The target was a bacterial spore germination immunoglobulin-like domain-containing protein from Acinetobacter. Its site combined strands with accessible backbone, aromatic side chains, and short helices bearing acidic residues.

Target sequence: MMNKNISIILSCIALMMGCSKGYKIEPNELPNARVGQPYHQSLIITGGKVVDKYFHLKTDLPNDVGVVIEPSNELDGYNNINIKGTPKYSGNFSIEISTGFYGKGDDELSKTYDFIISE

Starting nanobody sequence: QVQLVESGGGSVQAGGSLRLSCAASGYIDSIAGFAWFRQAPGKGDERVAVIRTDDGRTNYADSVKGRFTISQDNAKNTVYLQMNSLKPEDTALYYCASWPAVNIAYFHLNWGQGTQVTVSS

A model of the two together, with the target as the first chain:
């Protein structure tokens, strides 16, 4: 038997997940990068196909830092976004993604990541 | 900051051909690639063909492979879609889009208004 406390916790988790719009972007937080070390992280949007004309990406990541953010495949759109490269210097940056989806309703997703490059 | 104008749409019988053009103006040096999209009645947008301006690399949706060809002129300000062996299901409003060469601070597609293609059986 699952004890009552475990069952209550699982019910609360399921209720909170059931209240979400079903669109997610993973990971929830970016792993930190380090100067001089290769970095590769994918941002994966699930729950629906991103509507291209509603997709926006804003960042203060400098062009010369050695790390780029780009879609994985221009033909397939913006459900998969890569952050990759070898950082040349440290800093704290942000990456903001917002989009809408094809399908039922007018749901949208907005996410701001902290991207930290440490020494 | 980029304007895109499509042309070349029209009506054609099944098995026929059309050539669409997309003329870019404004900050065209900022363009890293072009895409053709289509929207059929009652459906969402379908990305049918893409071309990169730097190396001319192309890719196609399975639904149009072998029938459609995307190309660009040497000045990279006009992109074409050659559509052969047209089928009634190719009936759609066709849009041209472009994406920026470098825009780490802001990434967004630029869109034209579209040109209608109608394929009758």
């Amino acid at each position: 038997m699952m004890n009552k406390n475990i069952s209550i916790i699982l019910s609360c988790i399921a209720l909170m997940m059931g209240c979400s719009k079903g669109y997610k972007i993973e990971p929830n937080e970016l792993p930190n990068a380090r100067v001089g070390q290769p970095y590769h992280q994918s941002l994966i949007i699930t729950g629906g196909k991103v509507v291209d004309k509603y997709f926006h990406l804003k960042t203060d990541l400098p062009n010369d830092v050695g790390v780029v953010i780009e879609p994985s495949n221009e033909l397939d759109g913006y459900n998969n976004i890569n952050i990759k490269g070898t950082p040349k210097y440290s800093g704290n940056f942000s990456i903001e993604i917002s989009t809408g989806f094809y399908g039922k309703g007018d749901d949208e997703l907005s996410k701001t990541y902290d991207f930290i490059i440490s020494e | 900051q980029v304007q895109l104008v499509e042309s070349g749409g029209g009506s054609v019988q099944a098995g026929g051909s059309l050539r669409l053009s997309c003329a870019a103006s404004g900050y065209i040096d900022s363009i890293a690639g072009f895409a053709w999209f289509r929207q059929a009645p009652g459906k969402g947008d379908e990305r049918v063909a893409v071309i990169r301006t730097d190396d001319g690399r192309t890719n196609y949706a399975d639904s149009v492979k072998g029938r459609f060809t995307i190309s660009q002129d040497n000045a990279k300000n006009t992109v074409y879609l050659q559509m052969n062996s047209l089928k009634p299901e190719d009936t759609a409003l066709y849009y041209c889009a472009s994406w920026p060469a470098v825009n780490i601070a802001y990434f967004h597609l630029n869109w034209g208004q579209g040109t209608q293609v109608t394929v009758s059986s």

Residues are numbered sequentially along each chain, without an antibody numbering scheme. All structures and outcomes came from computational prediction, and none was confirmed by experiment.

At the start, the binder's CDR3 loop lay along a target strand, with Ala105 and Phe107 making backbone hydrogen bonds to target Thr59 and Leu57. The binder's Phe37, Leu109 and Trp111 gathered around target Asp52, which formed a salt bridge with framework Arg47. In CDR2, Arg52 paired with target Glu74, while Val50 and Asn59 rested against target Leu75.

## Trial 1: Tyr106Arg, His108Asp

The CDR3 mutations Tyr106Arg and His108Asp were disfavored relative to the starting design. Both original residues had touched target His56, and the tyrosine had also hydrogen-bonded to it and lain against target Lys58. The variant could not be placed reliably, but an arginine beside that lysine may have introduced repulsion.

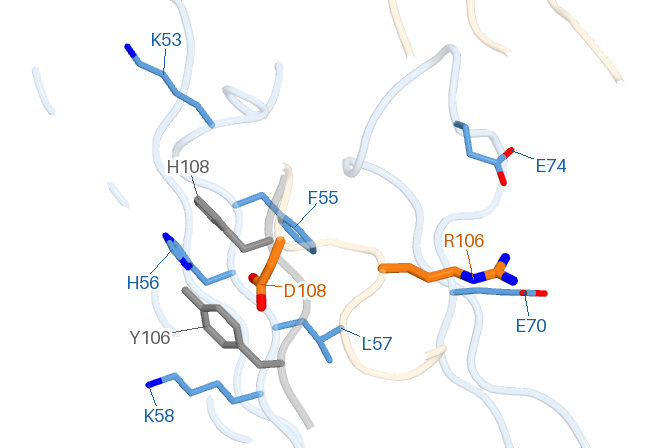
Tyr106Arg and His108Asp are overlaid on the earlier pose, with old side chains gray, new ones orange and target residues, including His56 and Lys58, blue. Each close-up shows one of several predicted models, with close polar atoms joined by dashes; some don't hold up in repeat predictions, and the text doesn't count them.

## Trial 2: His108Ser, Leu109His

His108Ser with Leu109His left predicted binding about the same and was not retained. Serine preserved the contact with target His56. The new histidine hydrogen-bonded to target Tyr78 but gave up leucine's contact with target Asp52. Elsewhere, binder Asn103 gained hydrogen bonds to the target backbone while binder Arg47 lost its bond to the backbone of target Glu74, so gains and losses may have cancelled.

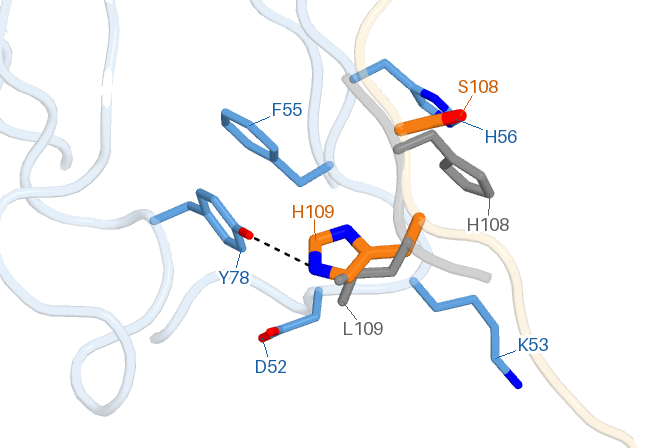
Leu109His and His108Ser are shown with target Asp52, His56 and Tyr78.

## Trial 3: Tyr106Pro, Phe107Ile

Tyr106Pro and Phe107Ile gave a poorer predicted binder, with no dependable pose. The phenylalanine had nestled against target Phe55 and Tyr78. Isoleucine probably covered these rings less well, and proline may have distorted the backbone pairing with the target strand.

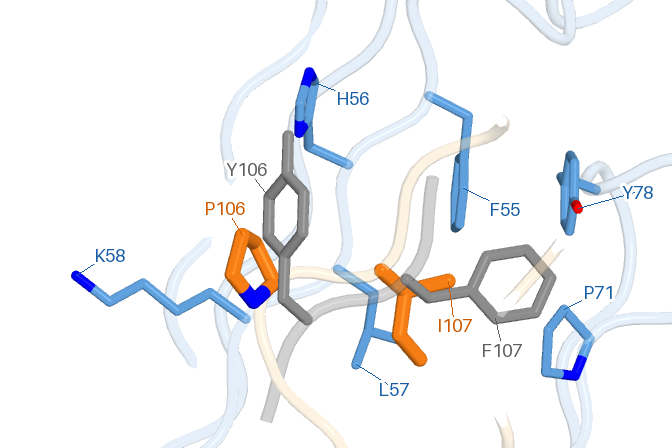
Phe107Ile and Tyr106Pro appear beside target Phe55, His56, Leu57 and Tyr78.

## Trial 4: Val50Ile, Phe107Leu, Leu109Ile

Together, Val50Ile, Phe107Leu and Leu109Ile were expected to hurt. All preserved hydrophobic character at positions that had met target Leu75, Phe55, Tyr78 or Asp52. The new contacts were uncertain, but the result suggested that shape mattered as well as hydrophobicity.

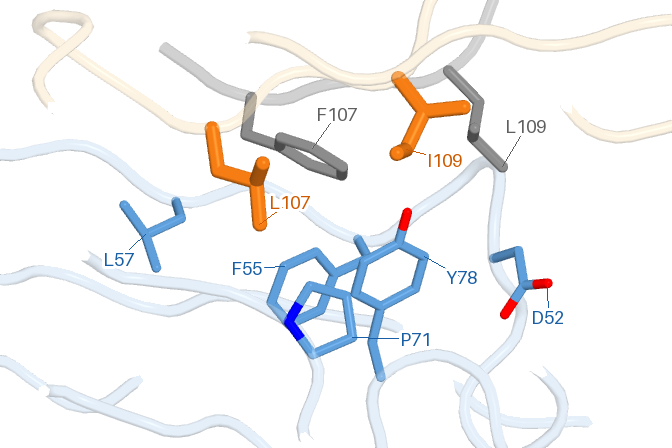
Phe107Leu and Leu109Ile are drawn with target Asp52, Phe55 and Tyr78.

## Trial 5: Arg52Asn, Tyr106Phe, Phe107Leu

The calculation disfavored Arg52Asn, Tyr106Phe and Phe107Leu. They removed the charge paired with target Glu74, the hydroxyl near target His56 and the ring against target Phe55 and Tyr78. No trustworthy arrangement emerged, and any of these losses could have been responsible.

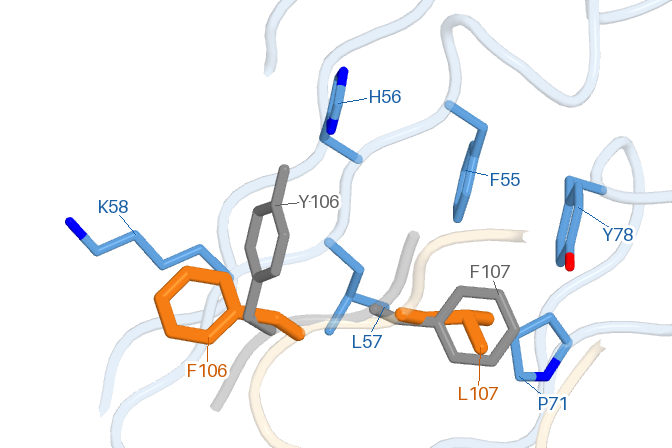
Phe107Leu and Tyr106Phe are shown near target Phe55, His56 and Tyr78.

## Trial 6: Val102Pro, His108Asp, Leu109Tyr

Val102Pro, His108Asp and Leu109Tyr made a poorer predicted binder whose placement was unclear. The valine had only grazed target Asn63, leaving little contact to lose. Proline may instead have constrained the loop, or the added acid and bulk may have suited the surroundings of target Asp52 poorly.

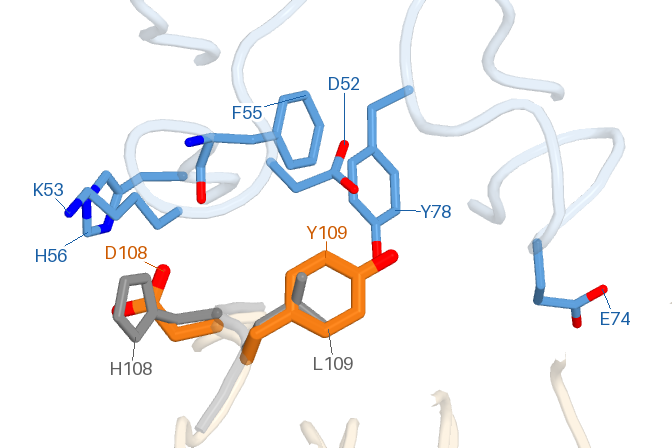
Leu109Tyr and His108Asp are overlaid on the earlier pose near target Asp52, His56 and Tyr78.

## Trial 7: Tyr106Arg, Phe107Asp, His108Asp

Tyr106Arg, Phe107Asp and His108Asp were expected to hurt. Charged groups replaced the rings that had lain along target residues Phe55 to Lys58. The pose was unresolved, but burying aspartate against target Phe55 and Tyr78 would probably have been costly.

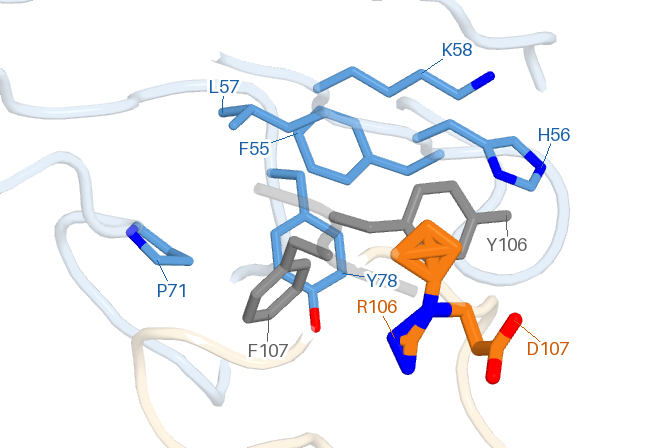
Phe107Asp and Tyr106Arg are overlaid on the earlier pose beside target Phe55, Lys58 and Tyr78.

## Trial 8: Asp29Ser, Val102Tyr, Phe107Trp

Asp29Ser, Val102Tyr and Phe107Trp were favored by the calculation, and this variant became the current lead. Tyrosine reached target Ile69, Glu70 and Pro71, which valine had not. Tryptophan kept phenylalanine's contacts and added packing against target Leu57. Binder Asn103 gained hydrogen bonds to the target backbone, although binder Tyr106 lost its bond to target His56. The larger rings plausibly filled the interface better, since CDR1 position 29 made no lasting contact before or after, but no mutation was tested alone.

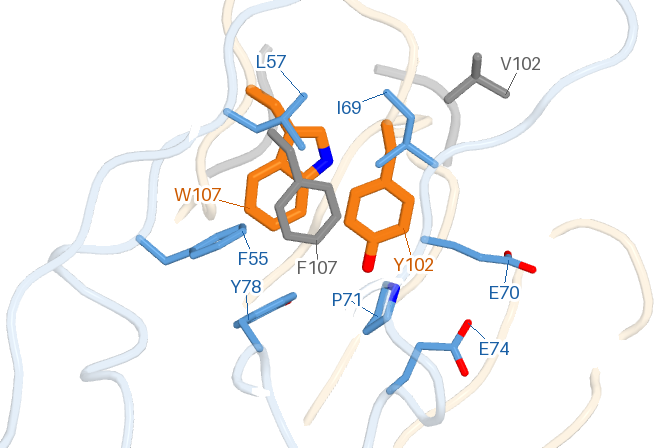
Phe107Trp and Val102Tyr appear with target Phe55, Leu57, Ile69, Glu70, Pro71 and Tyr78.

## Trial 9: Arg52Phe, Tyr102Met, Leu109Tyr

Arg52Phe, Tyr102Met and Leu109Tyr gave a far poorer predicted binder than the current lead. The arginine had by then bridged target Glu70 and Glu74, which phenylalanine could not do. The ring against target Pro71 and the leucine against target Asp52 were also replaced, and the new contacts could not be established.

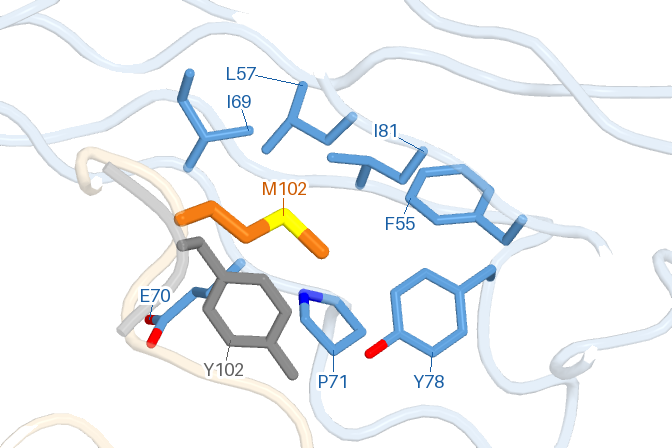
Tyr102Met is shown among target Ile69, Glu70, Pro71 and Tyr78.

## Trial 10: Tyr106Met, Trp107Ala

Tyr106Met with Trp107Ala was strongly disfavored and yielded no reliable pose. Alanine's methyl group probably could not fill the space tryptophan had occupied against target Phe55, Leu57 and Tyr78. Replacing the tyrosine beside target Lys58 may have added to the cost.

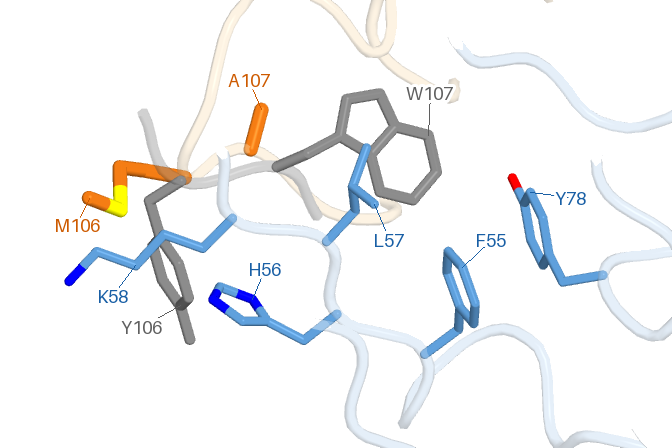
Trp107Ala and Tyr106Met are drawn with target Phe55, Leu57, Lys58 and Tyr78.

## Trial 11: Asn59His, Ala105Leu

Asn59His and Ala105Leu were expected to help, and both were carried forward. In CDR2, histidine kept the contact with target Leu75 and also reached target Asn73. Leucine showed only the backbone bond to target Thr59 that alanine had made, so its contacts did not explain the gain. Hydrogen bonds also appeared from binder Trp99 to target Glu74 and from binder Tyr102 to target Tyr78, suggesting a closer overall fit.

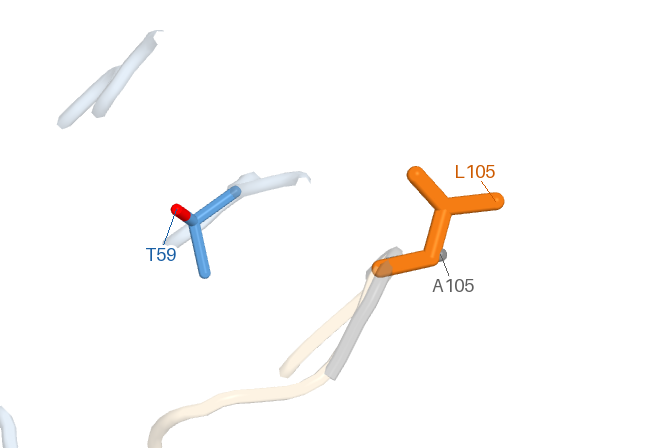
Ala105Leu is shown beside target Thr59.

## Trial 12: Tyr102Val, Leu109Met

Tyr102Val and Leu109Met were expected to hurt greatly. In the current lead, the tyrosine lay among target Leu57, Ile69, Glu70 and Pro71 and hydrogen-bonded to target Glu74 and Tyr78. Valine lacked both its reach and its hydroxyl, a likely cause, although the pose was uncertain and methionine near target Asp52 may have contributed.

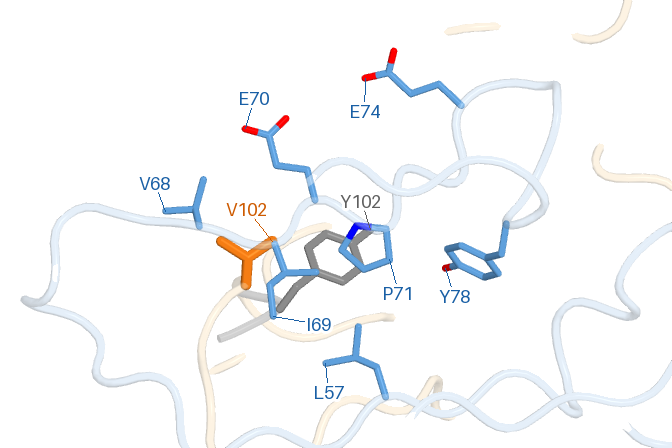
Tyr102Val appears with target Ile69, Pro71, Glu74 and Tyr78.

## Trial 13: Arg52Tyr, Tyr102Trp

The calculation strongly disfavored Arg52Tyr with Tyr102Trp. The new tyrosine touched target Glu74 but could not replace the salt bridges to it and to target Glu70. Tryptophan retained much of the packing at position 102 without the hydrogen bonds. The binder shifted, and its Val50 left target Leu75. Aromatic bulk apparently could not substitute for these polar interactions.

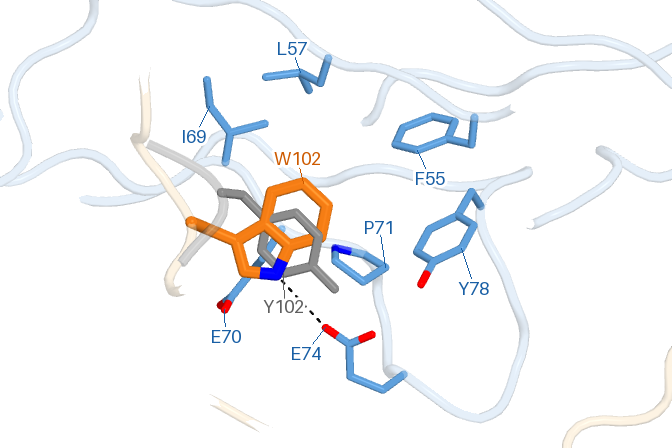
Tyr102Trp is drawn among target Phe55, Ile69, Pro71, Glu74 and Tyr78.

## Trial 14: His59Thr, Trp99Tyr

His59Thr and Trp99Tyr produced a much poorer predicted binder that could not be positioned with confidence. The tryptophan had both leaned on and hydrogen-bonded to target Glu74, while the histidine had met target Asn73 and Leu75. The smaller replacements may have fallen short of this stretch.

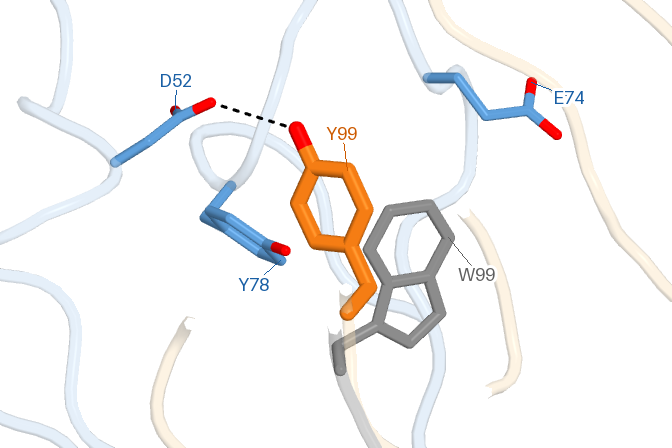
Trp99Tyr is shown with target Asp52, Glu74 and Tyr78.

## Trial 15: Trp99Lys, Tyr102Val, Trp107Ile

Trp99Lys, Tyr102Val and Trp107Ile were heavily disfavored, with no clear pose. They stripped away the rings that had covered target Phe55, Leu57, Glu74 and Tyr78. Lysine could in principle have paired with the glutamate, but any such attraction seemed insufficient to compensate.

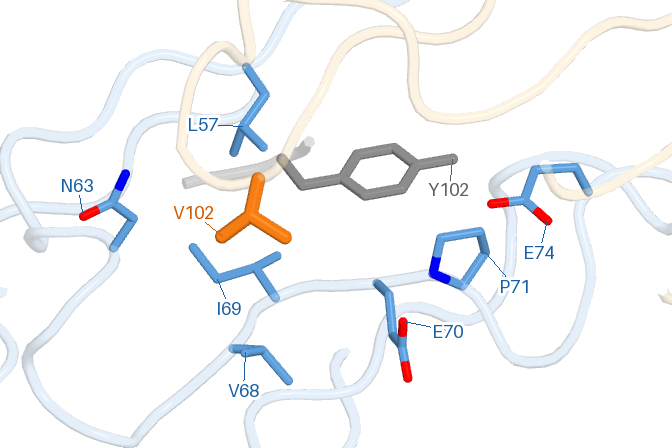
Tyr102Val is overlaid on the earlier pose near target Leu57, Ile69, Pro71 and Glu74.

## Trial 16: Tyr102Asn, Ile104Glu, Tyr106Gln

Tyr102Asn, Ile104Glu and Tyr106Gln were expected to hurt considerably. Asparagine was probably too short to reproduce tyrosine's bonds to target Glu74 and Tyr78. The other mutations put a charge where isoleucine had brushed the target strand and removed the ring beside target Lys58. The resulting contacts remained undetermined.

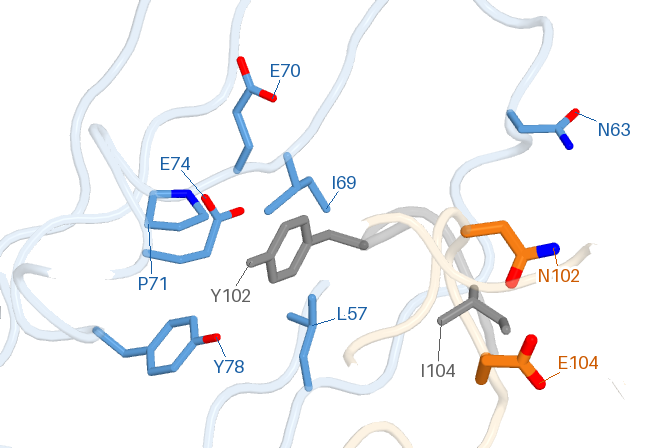
Tyr102Asn and Ile104Glu are overlaid on the earlier pose with target Leu57, Asn63, Glu74 and Tyr78.

## Trial 17: His108Lys, Leu109Lys

His108Lys and Leu109Lys gave a far better predicted binder and were kept. Binder Lys108 rested against target His56, which histidine had by then only skimmed. Where leucine had simply touched target Asp52, Lys109 formed a salt bridge with it and also packed against and hydrogen-bonded to target Tyr78. Lysine's long chain and charged tip plausibly suited this acidic and aromatic patch, though the mutations were not tested separately.

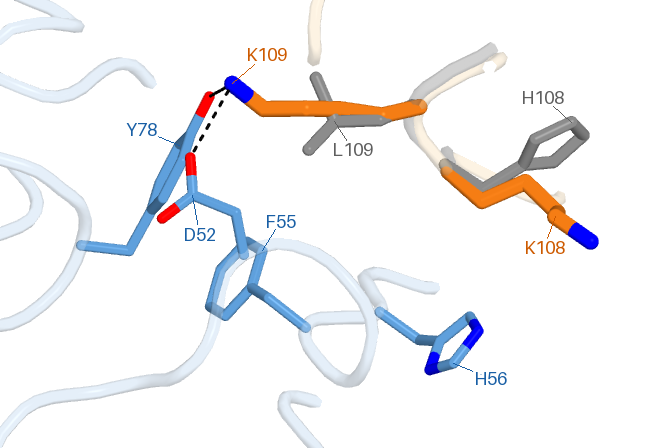
Leu109Lys and His108Lys appear beside target Asp52, His56 and Tyr78.

## The final design and the target's preferences

The best design came from trial 17 and carried Asp29Ser, Asn59His, Val102Tyr, Ala105Leu, Phe107Trp, His108Lys and Leu109Lys. It was a far better predicted binder than the start, with a confidently modelled interface.

Final sequence: QVQLVESGGGSVQAGGSLRLSCAASGYISSIAGFAWFRQAPGKGDERVAVIRTDDGRTHYADSVKGRFTISQDNAKNTVYLQMNSLKPEDTALYYCASWPAYNILYWKKNWGQGTQVTVSS

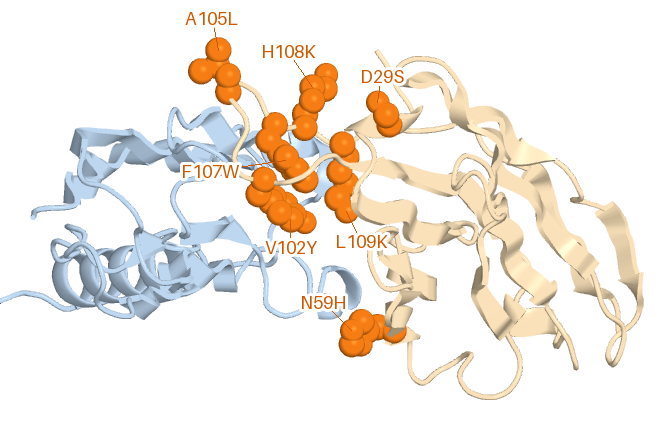
The final complex is shown with the target pale blue, the binder pale orange and the side chains that differ from the start as orange spheres.

The predictions favored a CDR3 that paired its backbone with target Leu57 and Thr59 and presented specific aromatic side chains. On the binder, these were Trp107 for broad cover of target Phe55, Leu57 and Tyr78, Tyr102 for packing and hydrogen bonds to target Glu74 and Tyr78, and Trp99 against target Glu74. Around them, the predictions favored positive charges facing the target's acids: binder Arg47 and Lys109 at target Asp52, and binder Arg52 at target Glu70 and Glu74. Binder His59 and Lys108 extended the contact surface.

Because mutations always came in groups, preferences at single positions remained inferences. The combinations to avoid, according to the predictions, included those that shrank binder residue 107, replaced its Tyr102 or Trp99, removed the charge of its Arg52, or put acidic residues or proline into the contacting stretch of CDR3.